The target is a glutaredoxin, a small redox protein, from Haloferax. Its sequence is: MADEQPAITLYRLQACPFCERVVRTLDEQGLAYQSRFVEPMHSDRNVVKRVSGKRSVPAIVDDNTGVTMSESANIVDYLEHTYGEGA

The binder is an antibody Fv, which starts as: VH: EVQLVESGAEVKKPGSSVKVSCMASGGLSKNSGISWVRQAPGQGLEWMGGILGFDGTTNYAQKFQGRVTITADASTSTVYMELSSLRSEDTAVYYCARIVFRDDDYYYSSTMDVWGQGTTVTVSS VL: QSALTQPASLSGSPGQSITISCSGSSSDIGNYDSVSWYQQHPGKAPKLIIYDVSKRPSGVSDRLSGSKSGTTASLTISGLQAEDEADYYCSSITKKEWVVFGGGTKLTVL

Predicted structure:
Amino acid sequence: MADEQPAITLYRLQACPFCERVVRTLDEQGLAYQSRFVEPMHSDRNVVKRVSGKRSVPAIVDDNTGVTMSESANIVDYLEHTYGEGA
Amino acid sequence: EVQLVESGAEVKKPGSSVKVSCMASGGLSKNSGISWVRQAPGQGLEWMGGILGFDGTTNYAQKFQGRVTITADASTSTVYMELSSLRSEDTAVYYCARIVFRDDDYYYSSTMDVWGQGTTVTVSS
Amino acid sequence: QSALTQPASLSGSPGQSITISCSGSSSDIGNYDSVSWYQQHPGKAPKLIIYDVSKRPSGVSDRLSGSKSGTTASLTISGLQAEDEADYYCSSITKKEWVVFGGGTKLTVL
């Protein structure tokens, strides 16, 4: 009952095609996640900068594994290797 | 070098649909896609929508949501734009353009760096 | 729905400098740091001349420069020439759409 929040957090924007690649992977693998929408203005993205070291999106935090990472291709590879078939 | 070649001019009646093709010779990178922009006679540019690569990730301008469908065929490096329920005000030149996305520590941008020649679509009774 | 506002027309004389403004709103548009500029001659497809506010693609003259202050971007053309007579459009990404264009500026060289 406690801790019903998903262990995976995705920092993103709505009109972000790279973010959509990560969303597709999460959905295809049936992974629960929560979205945190960053400020559109790049210079105002202080939360994702503190979390990932970069203002870019997408970025994920996976509390299951302790992994934090940026770049959609890296994130997709990580999710597939960690949660995909054969994981 | 990427070149974009569009299909030929079309004359259509109100209420019908048009499907314009855009072949991307030289292919597309993982950070690029095809965008569709129209321009009515004497008017400015209007972005209609786009597709990232050939994988079906799309985004549509609110004005065209529900009337425009953008699809791709990776085997032919071709993107299609279909506009339905045509009216006379849809008479325009329709451009495809390669759109390149960047999101890093300094920039978040979309840029249309290569353009097709344009396809004239005329809607008249 | 264009949230990027440009003057409809501007004119200048050969050899002068001219600046075209592009102003955005603070809520959905104009909040991104990046703006692109396109030049369009009559009967031709648009051509990218400035991206990421101030960068020039290969082959674009250094007489064209871009800048941004707050939610306003500017395209400056120095040493105006007859071939600079064209329509100019700014564009940006927004929260919901990959691209929005300004209304365009018709530049006349007199």
């Amino acid at each position: 009952m406690a801790d019903e929040q998903p262990a995976i957090t995705l920092y993103r924007l709505q009109a972000c095609p790279f973010c959509e690649r990560v969303v597709r992977t999460l959905d295809e693998q049936g992974l629960a996640y929560q979205s945190r929408f960053v400020e559109p203005m790049h210079s105002d993205r202080n939360v994702v900068k503190r979390v990932s070291g970069k203002r870019s999106v997408p970025a994920i935090v996976d509390d299951n594994t302790g992994v934090t990472m940026s770049e959609s291709a890296n994130i997709v590879d990580y999710l597939e290797h960690t949660y995909g078939e054969g994981a | 070098e990427v070149q974009l070649v569009e299909s030929g001019a079309e004359v259509k009646k109100p209420g019908s649909s048009v499907k314009v093709s855009c072949m991307a010779s030289g292919g597309l990178s993982k950070n690029s896609g095809i965008s569709w922009v129209r321009q009515a006679p004497g008017q400015g540019l209007e972005w209609m929508g786009g597709i990232l690569g050939f994988d079906g990730t799309t985004n549509y301008a609110q004005k065209f949501q529900g009337r425009v469908t953008i699809t791709a065929d990776a085997s032919t490096s071709t993107v299609y734009m279909e506009l339905s329920s045509l009216r006379s005000e849809d008479t325009a030149v329709y451009y495809c353009a390669r759109i390149v996305f960047r999101d890093d520590d300094y920039y978040y941008s979309s840029t249309m760096d290569v353009w097709g020649q344009g396809t004239t679509v005329t809607v008249s009774s | 729905q264009s949230a990027l506002t440009q003057p409809a027309s501007l004119s200048g004389s050969p050899g002068q400098s001219i600046t075209i403004s592009c102003s955005g709103s603070s809520s959905d548009i104009g909040n991104y740091d990046s703006v692109s500029w396109y030049q369009q001659h009559p009967g031709k497809a648009p051509k990218l001349i400035i991206y990421d506010v101030s960068k020039r693609p290969s082959g674009v003259s250094d007489r064209l420069s871009g800048s941004k202050s707050g939610t306003t971007a500017s395209l400056t053309i120095s040493g105006l020439q007859a071939e600079d007579e064209a329509d100019y459009y700014c564009s940006s990404i927004t929260k919901k759409e990959w691209v929005v264009f300004g209304g365009g500026t018709k530049l006349t060289v007199l």

The site combines helix residues (Pro17, Phe18, Glu20, Arg21, Arg24, His42) with loop residues (Leu13 to Cys16, Pro40, Met41, Arg45, Ser56, Val57). Binder residues are marked VH or VL and numbered sequentially along each chain; unmarked residues are the target's. All structures and outcomes here are a model's predictions, plausible but untested by experiment. Each variant is built on and compared with the template, the best design so far.

What happens on changing VH aspartate 105 to asparagine, VH tyrosine 107 to glutamine and VL aspartate 33 to glutamine?

Result: Predicted affinity holds level, and the template stays. VH Asn105 gives up hydrogen bonds to His42 and Arg55, and VL Gln33 leaves Met41. VH Gln107 gains a backbone hydrogen bond with Pro40, which may offset those losses.

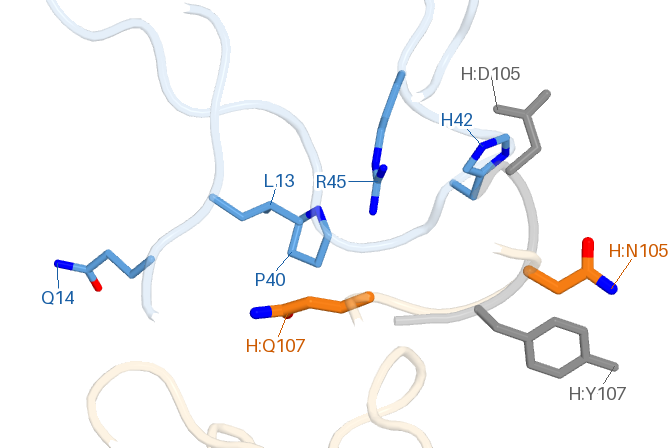
VH aspartate 105 to asparagine and tyrosine 107 to glutamine near Pro40 and His42, with old side chains gray, new ones orange and target residues blue. Only one of the repeated predictions is pictured each time, with dashes for its possible hydrogen bonds; the text follows the consensus of the predictions, so the two can differ.

What about VH lysine 30 to histidine, tyrosine 106 to histidine and tyrosine 108 to phenylalanine?

Result: Computed binding is about the same, so none is kept. VH His30 preserves a backbone hydrogen bond to Arg21, and VH position 106 still only grazes His42. Lacking a hydroxyl, VH Phe108 loses the bond to Ala15 but packs against Leu13 and Cys16, while VL Trp98 gains a bond to Ala15.

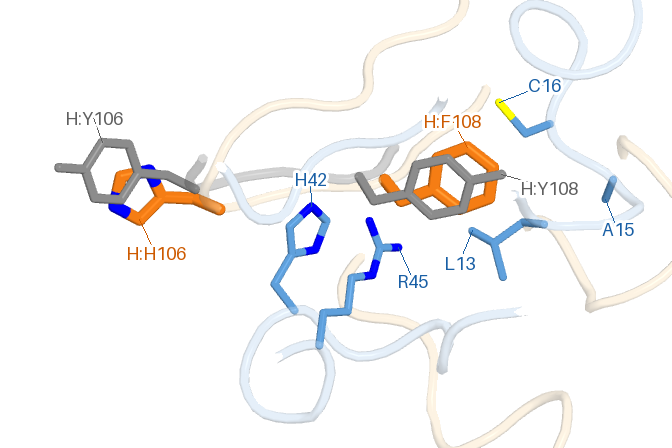
VH tyrosine 108 to phenylalanine and tyrosine 106 to histidine, with Leu13, Cys16 and His42.

How does the Fv fare with VH threonine 57 to isoleucine, VL isoleucine 93 to arginine and VL lysine 95 to isoleucine?

Result: Predicted affinity rises sharply, and this becomes the template. In CDR-H2, VH Thr57 touches Pro17 and Glu20 and hydrogen-bonds to Arg24. Isoleucine trades that bond for packing that extends to Arg21 and Arg24, plausibly because charged side chains have nonpolar stems. In CDR-L3, VL Arg93 brushes Ala15 to Pro17, and VL Ile95 keeps its backbone bond with Ala15 but leaves Pro40. No single replacement can be credited.

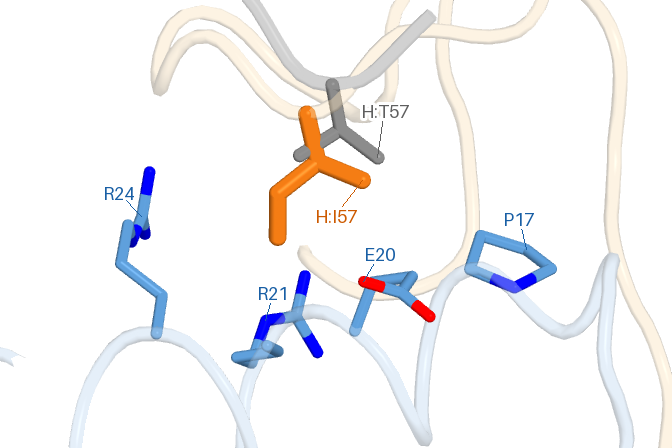
VH threonine 57 to isoleucine, with Pro17, Glu20, Arg21 and Arg24.

What follows from VH isoleucine 57 to phenylalanine, asparagine 59 to serine and phenylalanine 101 to arginine?

Result: The variant scores far below the template and is dropped. VH Phe57 keeps the same partners, and VH Ser59 loses only a faint touch on Ala15. In CDR-H3, VH Arg101 abandons Pro17 and pairs with Glu71. The pose shifts, parting VH Asp103 from Arg45. A flexible, charged chain may be a poor substitute for a ring against Pro17 and Phe18.

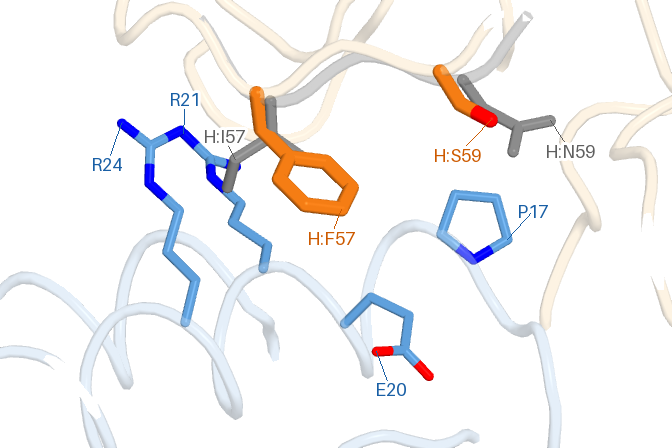
VH isoleucine 57 to phenylalanine and asparagine 59 to serine, overlaid near Pro17, Glu20 and Arg24.

And VH aspartate 103 to arginine, VH tyrosine 107 to arginine and VL arginine 93 to leucine?

Result: Computed binding goes down, leaving the template in place. VH Asp103 forms a salt bridge with Arg45, packs on Ser56 and hydrogen-bonds to the Val57 backbone. Arginine exchanges all this for Phe18 and a salt bridge with Glu71, apparently a poor trade. VH Arg107 merely skims His42, and VL Leu93 loses contact.

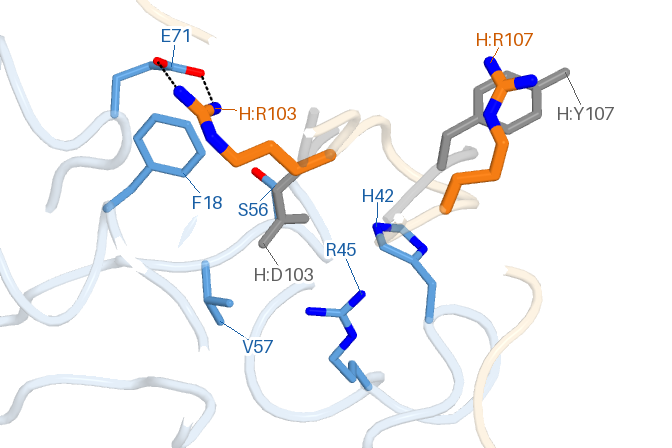
VH aspartate 103 and tyrosine 107, each to arginine, with Arg45, Val57 and Glu71.

What is the effect of VH tyrosine 106 to phenylalanine, VH tyrosine 107 to glutamate and VL tyrosine 32 to serine?

Result: This Fv is predicted to bind more weakly and is set aside. VH Glu107 and the VH Phe106 backbone engage Arg45, but VH Asp103 loses its hold there and lies near the like-charged Glu71. The new salt bridge thus seems only to displace an old one. VL Ser32, lacking a ring, no longer packs on Pro40.

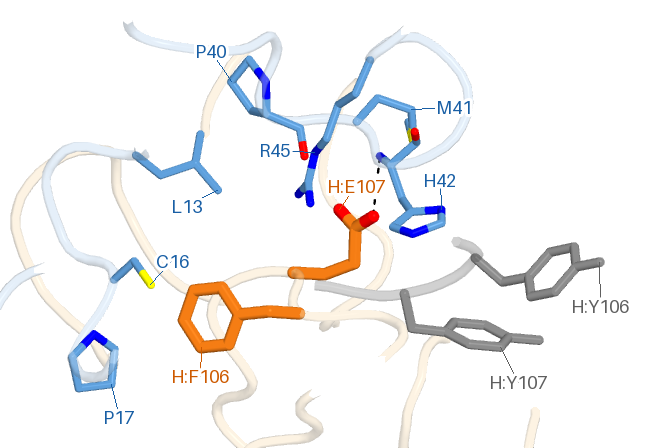
VH tyrosine 106 to phenylalanine and tyrosine 107 to glutamate, overlaid near His42 and Arg45.

What comes of VH asparagine 31 to phenylalanine, isoleucine 57 to alanine and aspartate 103 to asparagine?

Result: Predicted affinity falls steeply, and the template stands. VH Phe31 still meets Phe18, but the short VH Ala57 no longer reaches Arg21 or Arg24. Uncharged VH Asn103 loses Arg45, Ser56 and Val57. The pose shifts, perhaps because separate anchors weaken together.

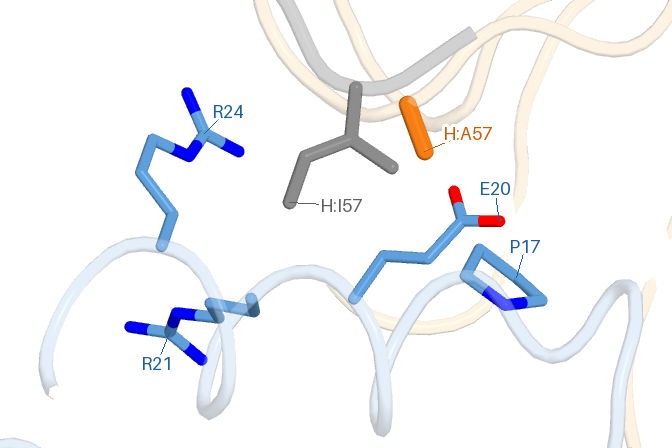
VH isoleucine 57 to alanine, with Pro17, Glu20, Arg21 and Arg24.

What do VH aspartate 104 to glycine, tyrosine 106 to glutamate and tyrosine 107 to leucine do?

Result: The variant scores level with the template and is not adopted. VH Gly104 loses a backbone bond to His42, while VH Glu106 and VH Leu107 make only glancing contacts. VH Asp103 loses its Arg45 and Val57 bonds, so these are apparently not indispensable. VL Arg93 gains a bond to the Gln14 backbone, which may compensate.

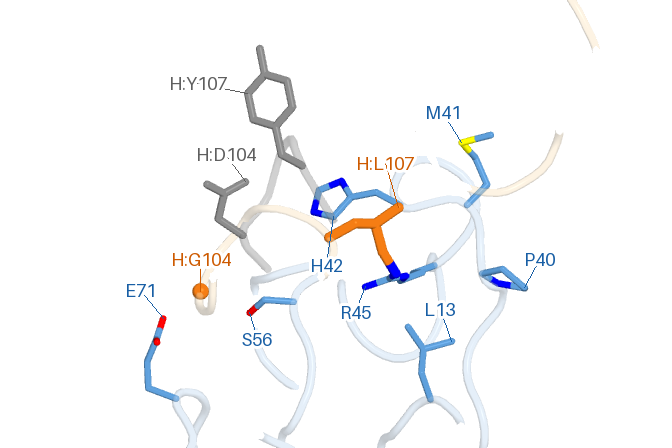
VH tyrosine 107 to leucine and aspartate 104 to glycine, with Leu13, His42 and Arg45.

How about VH aspartate 103 to isoleucine, aspartate 104 to arginine and tyrosine 106 to aspartate?

Result: The combination is computed to be unfavorable and is discarded. VH Ile103 packs on Phe18 but cannot supply aspartate's polar bonds. VH Arg104 loses His42, VH Asp106 hardly touches the target, and neighboring VH Asp105 releases His42 and Arg55. Much of the loop's polar attachment disappears, a likely cause.

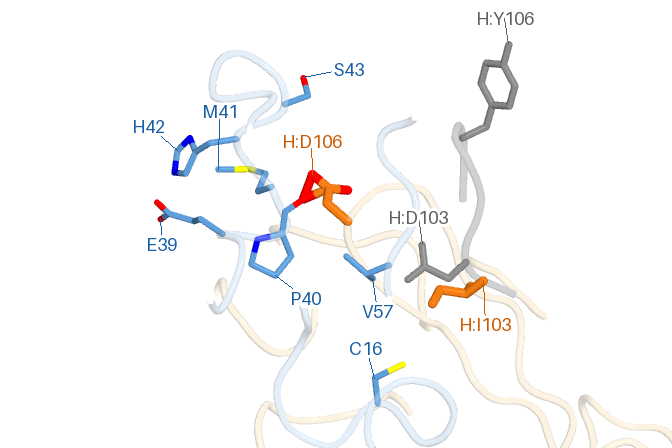
VH aspartate 103 to isoleucine and tyrosine 106 to aspartate, with His42 and Val57.

What happens with VH lysine 30 to serine, VH serine 110 to glutamate and VL lysine 96 to serine?

Result: Predicted affinity rises, and all three enter the template. The replaced positions' own contacts do not explain it: VH Ser30 loses the backbone bond to Arg21, VH Glu110 has no steady partner, and VL Ser96 stays marginal. Elsewhere, VL Arg93 packs on Ala15 and bonds to the Gln14 backbone. Removing positive charge near Arg21 might also help.

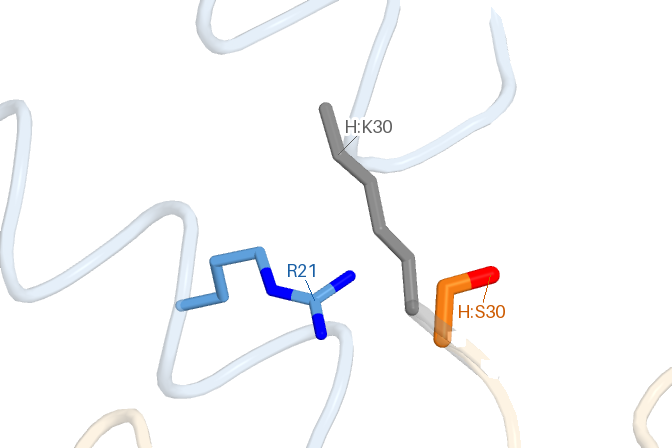
VH lysine 30 to serine, with Arg21.

What of VH leucine 52 to arginine, VH tyrosine 107 to valine and VL glycine 30 to glutamine?

Result: Computed binding goes down heavily, and the template is retained. The model finds no reliable pose, so the new contacts are unknown. In the template, VH Tyr107 and VL Gly30 are peripheral, whereas VH Leu52 rests on Pro17 and Phe18. Placing a charge on that nonpolar patch is the likeliest problem.

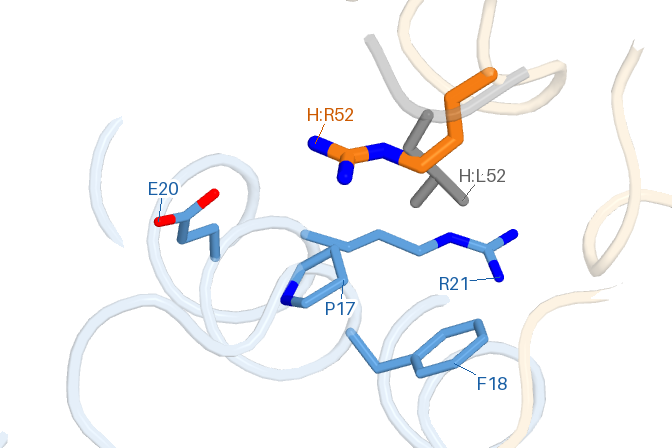
VH leucine 52 to arginine, with Pro17 and Phe18.

Where do VH aspartate 103 to threonine, VH tyrosine 108 to phenylalanine and VL tryptophan 98 to leucine lead?

Result: The variant is predicted to bind much more weakly and is dropped. VH Thr103 exchanges aspartate's polar bonds for contact with Phe18, and VH Phe108 moves from Leu13 toward Pro17. VL Leu98 still packs on Ala15 and Pro17 but lacks tryptophan's ring NH for bonding to the Ala15 backbone. Packing alone seems insufficient here.

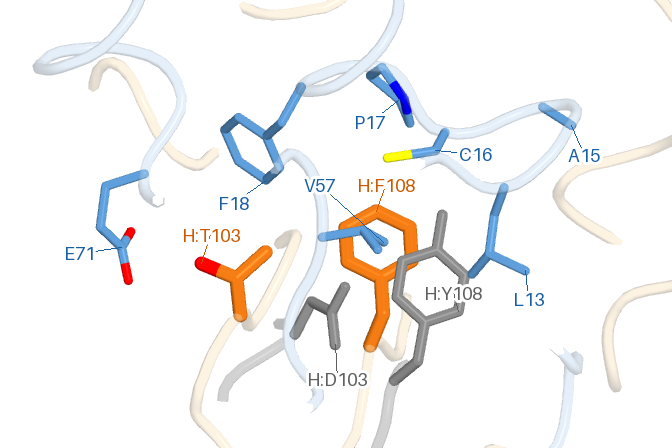
VH tyrosine 108 to phenylalanine and aspartate 103 to threonine, with Leu13, Pro17 and Phe18.

What about VH glycine 56 to leucine, isoleucine 57 to tyrosine and tyrosine 108 to phenylalanine?

Result: Predicted affinity falls a long way, so none is kept. VH Tyr57, though larger than isoleucine, loses Arg21 and Arg24. VH Leu56 makes no steady contact and may strain a turn suited to glycine. VH Phe108 loses Leu13, but its presence in an earlier neutral variant points more toward the CDR-H2 replacements.

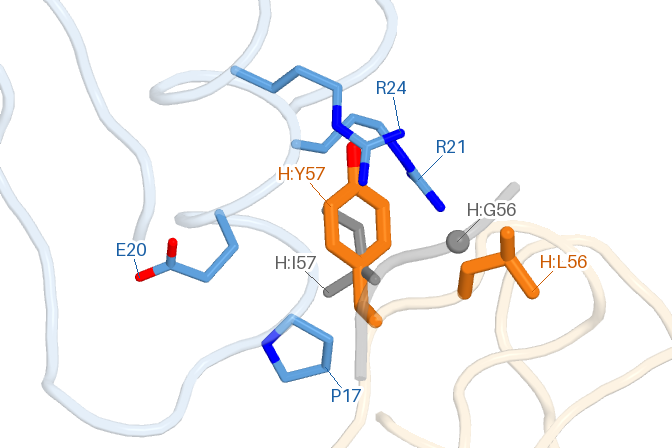
VH isoleucine 57 to tyrosine and glycine 56 to leucine, with Pro17, Arg21 and Arg24.

How do VH aspartate 55 to tryptophan, VH aspartate 103 to tyrosine and VL asparagine 31 to methionine fare?

Result: The variant scores below the template, which stays. VH Trp55 packs on Arg21 but forfeits salt bridges with Arg21 and Arg24. VH Tyr103 leaves Arg45 for Cys16, Pro17 and Phe18, and VL Met31 loses a backbone bond with Met41. Added ring packing apparently fails to repay the lost charge pairing.

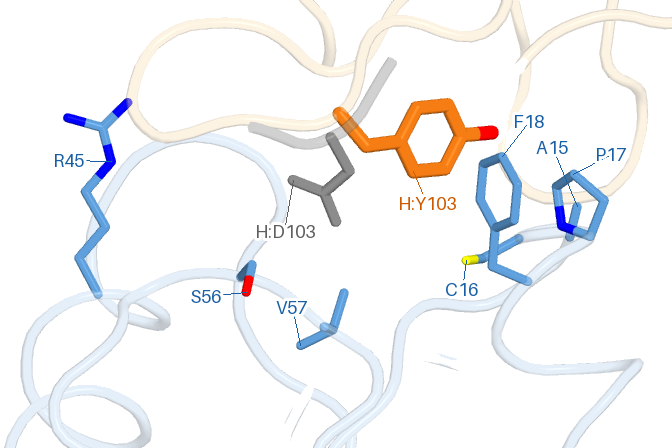
VH aspartate 103 to tyrosine, with Pro17, Phe18 and Arg45.

What follows from VH serine 30 to alanine, VH leucine 52 to arginine and VL tyrosine 32 to histidine?

Result: The set is computed to be strongly unfavorable and is discarded. No dependable pose emerges. In the template, VH Ser30 is marginal and VL Tyr32 packs on Pro40. Both variants carrying VH Arg52 lack a credible pose, strengthening the suspicion that Pro17 and Phe18 need a nonpolar partner there.

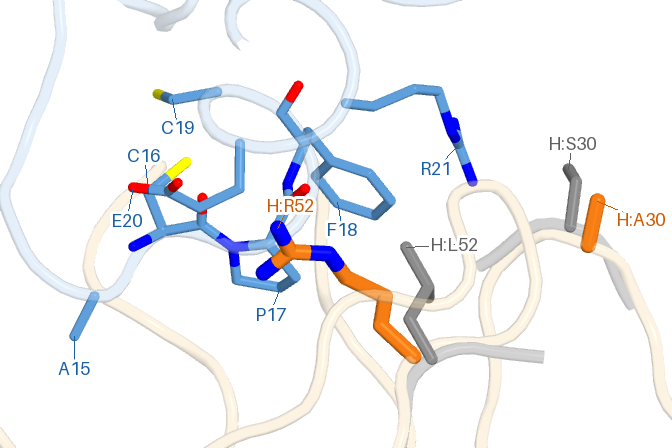
VH leucine 52 to arginine and serine 30 to alanine, laid onto the template's pose near Pro17 and Phe18.

And VH asparagine 59 to proline, phenylalanine 101 to valine and tyrosine 106 to arginine?

Result: Computed binding goes down sharply, and the template remains. The smaller VH Val101 keeps Phe18 but loses Pro17, as does VH Ile57. VH Pro59 has no steady contact and may distort its strand. VH Arg106 packs on His42, while VH Asp103 loses Arg45. Uncovering Pro17 plausibly contributes.

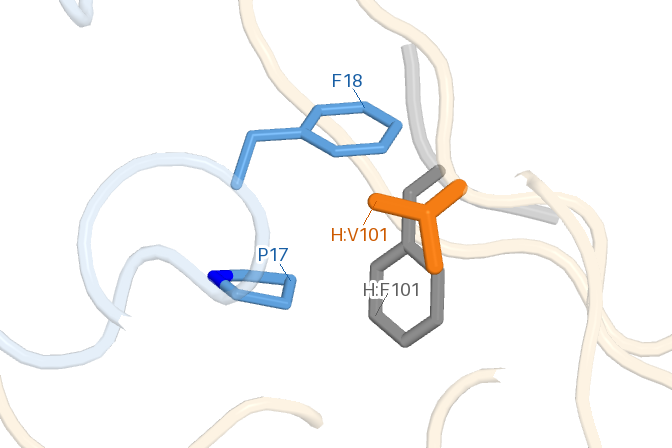
VH phenylalanine 101 to valine, with Pro17 and Phe18.

The best design overall carries VH Ser30, Ile57 and Glu110 with VL Arg93, Ile95 and Ser96. It is predicted to bind far more tightly than the start, with moderate confidence in its interface. Its sequence is: VH: EVQLVESGAEVKKPGSSVKVSCMASGGLSSNSGISWVRQAPGQGLEWMGGILGFDGITNYAQKFQGRVTITADASTSTVYMELSSLRSEDTAVYYCARIVFRDDDYYYSETMDVWGQGTTVTVSS VL: QSALTQPASLSGSPGQSITISCSGSSSDIGNYDSVSWYQQHPGKAPKLIIYDVSKRPSGVSDRLSGSKSGTTASLTISGLQAEDEADYYCSSRTISEWVVFGGGTKLTVL

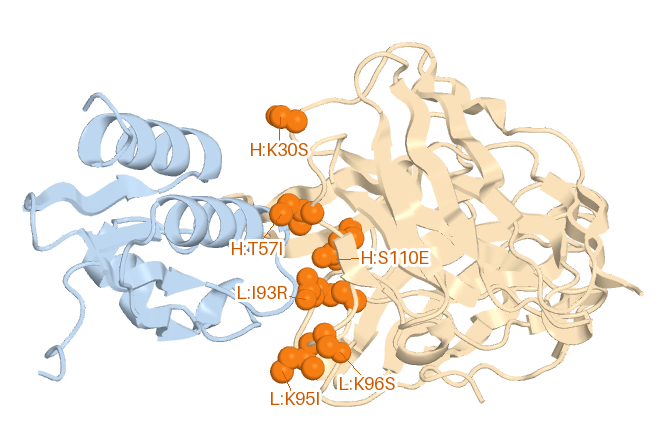
The final complex, target pale blue and binder pale orange, with side chains that differ from the start as orange spheres.

What does this target want from a binder?

Because replacements come in groups, each preference is an inference. The predictions favor nonpolar cover for Pro17 and Phe18, from VH Leu52 and the ring of VH Phe101. They favor a medium-sized, branched side chain at VH 57, lying across Pro17, Glu20, Arg21 and Arg24. Acids suit the arginines: VH Asp55 for Arg21 and Arg24, and VH Asp103 for Arg45. Every variant replacing VH Asp103 scores lower, although one that merely loses its bonds does not.

The Gln14 and Ala15 backbone suits hydrogen-bond donors such as VL Arg93 and VL Trp98, while rings at VH 108 and VL 32 cover Leu13, Cys16 and Pro40. VH positions 104 to 107 appear more tolerant. The predictions argue against arginine at VH 52 or 101, alanine or aromatics at VH 57, and trading the paired acids for bulk.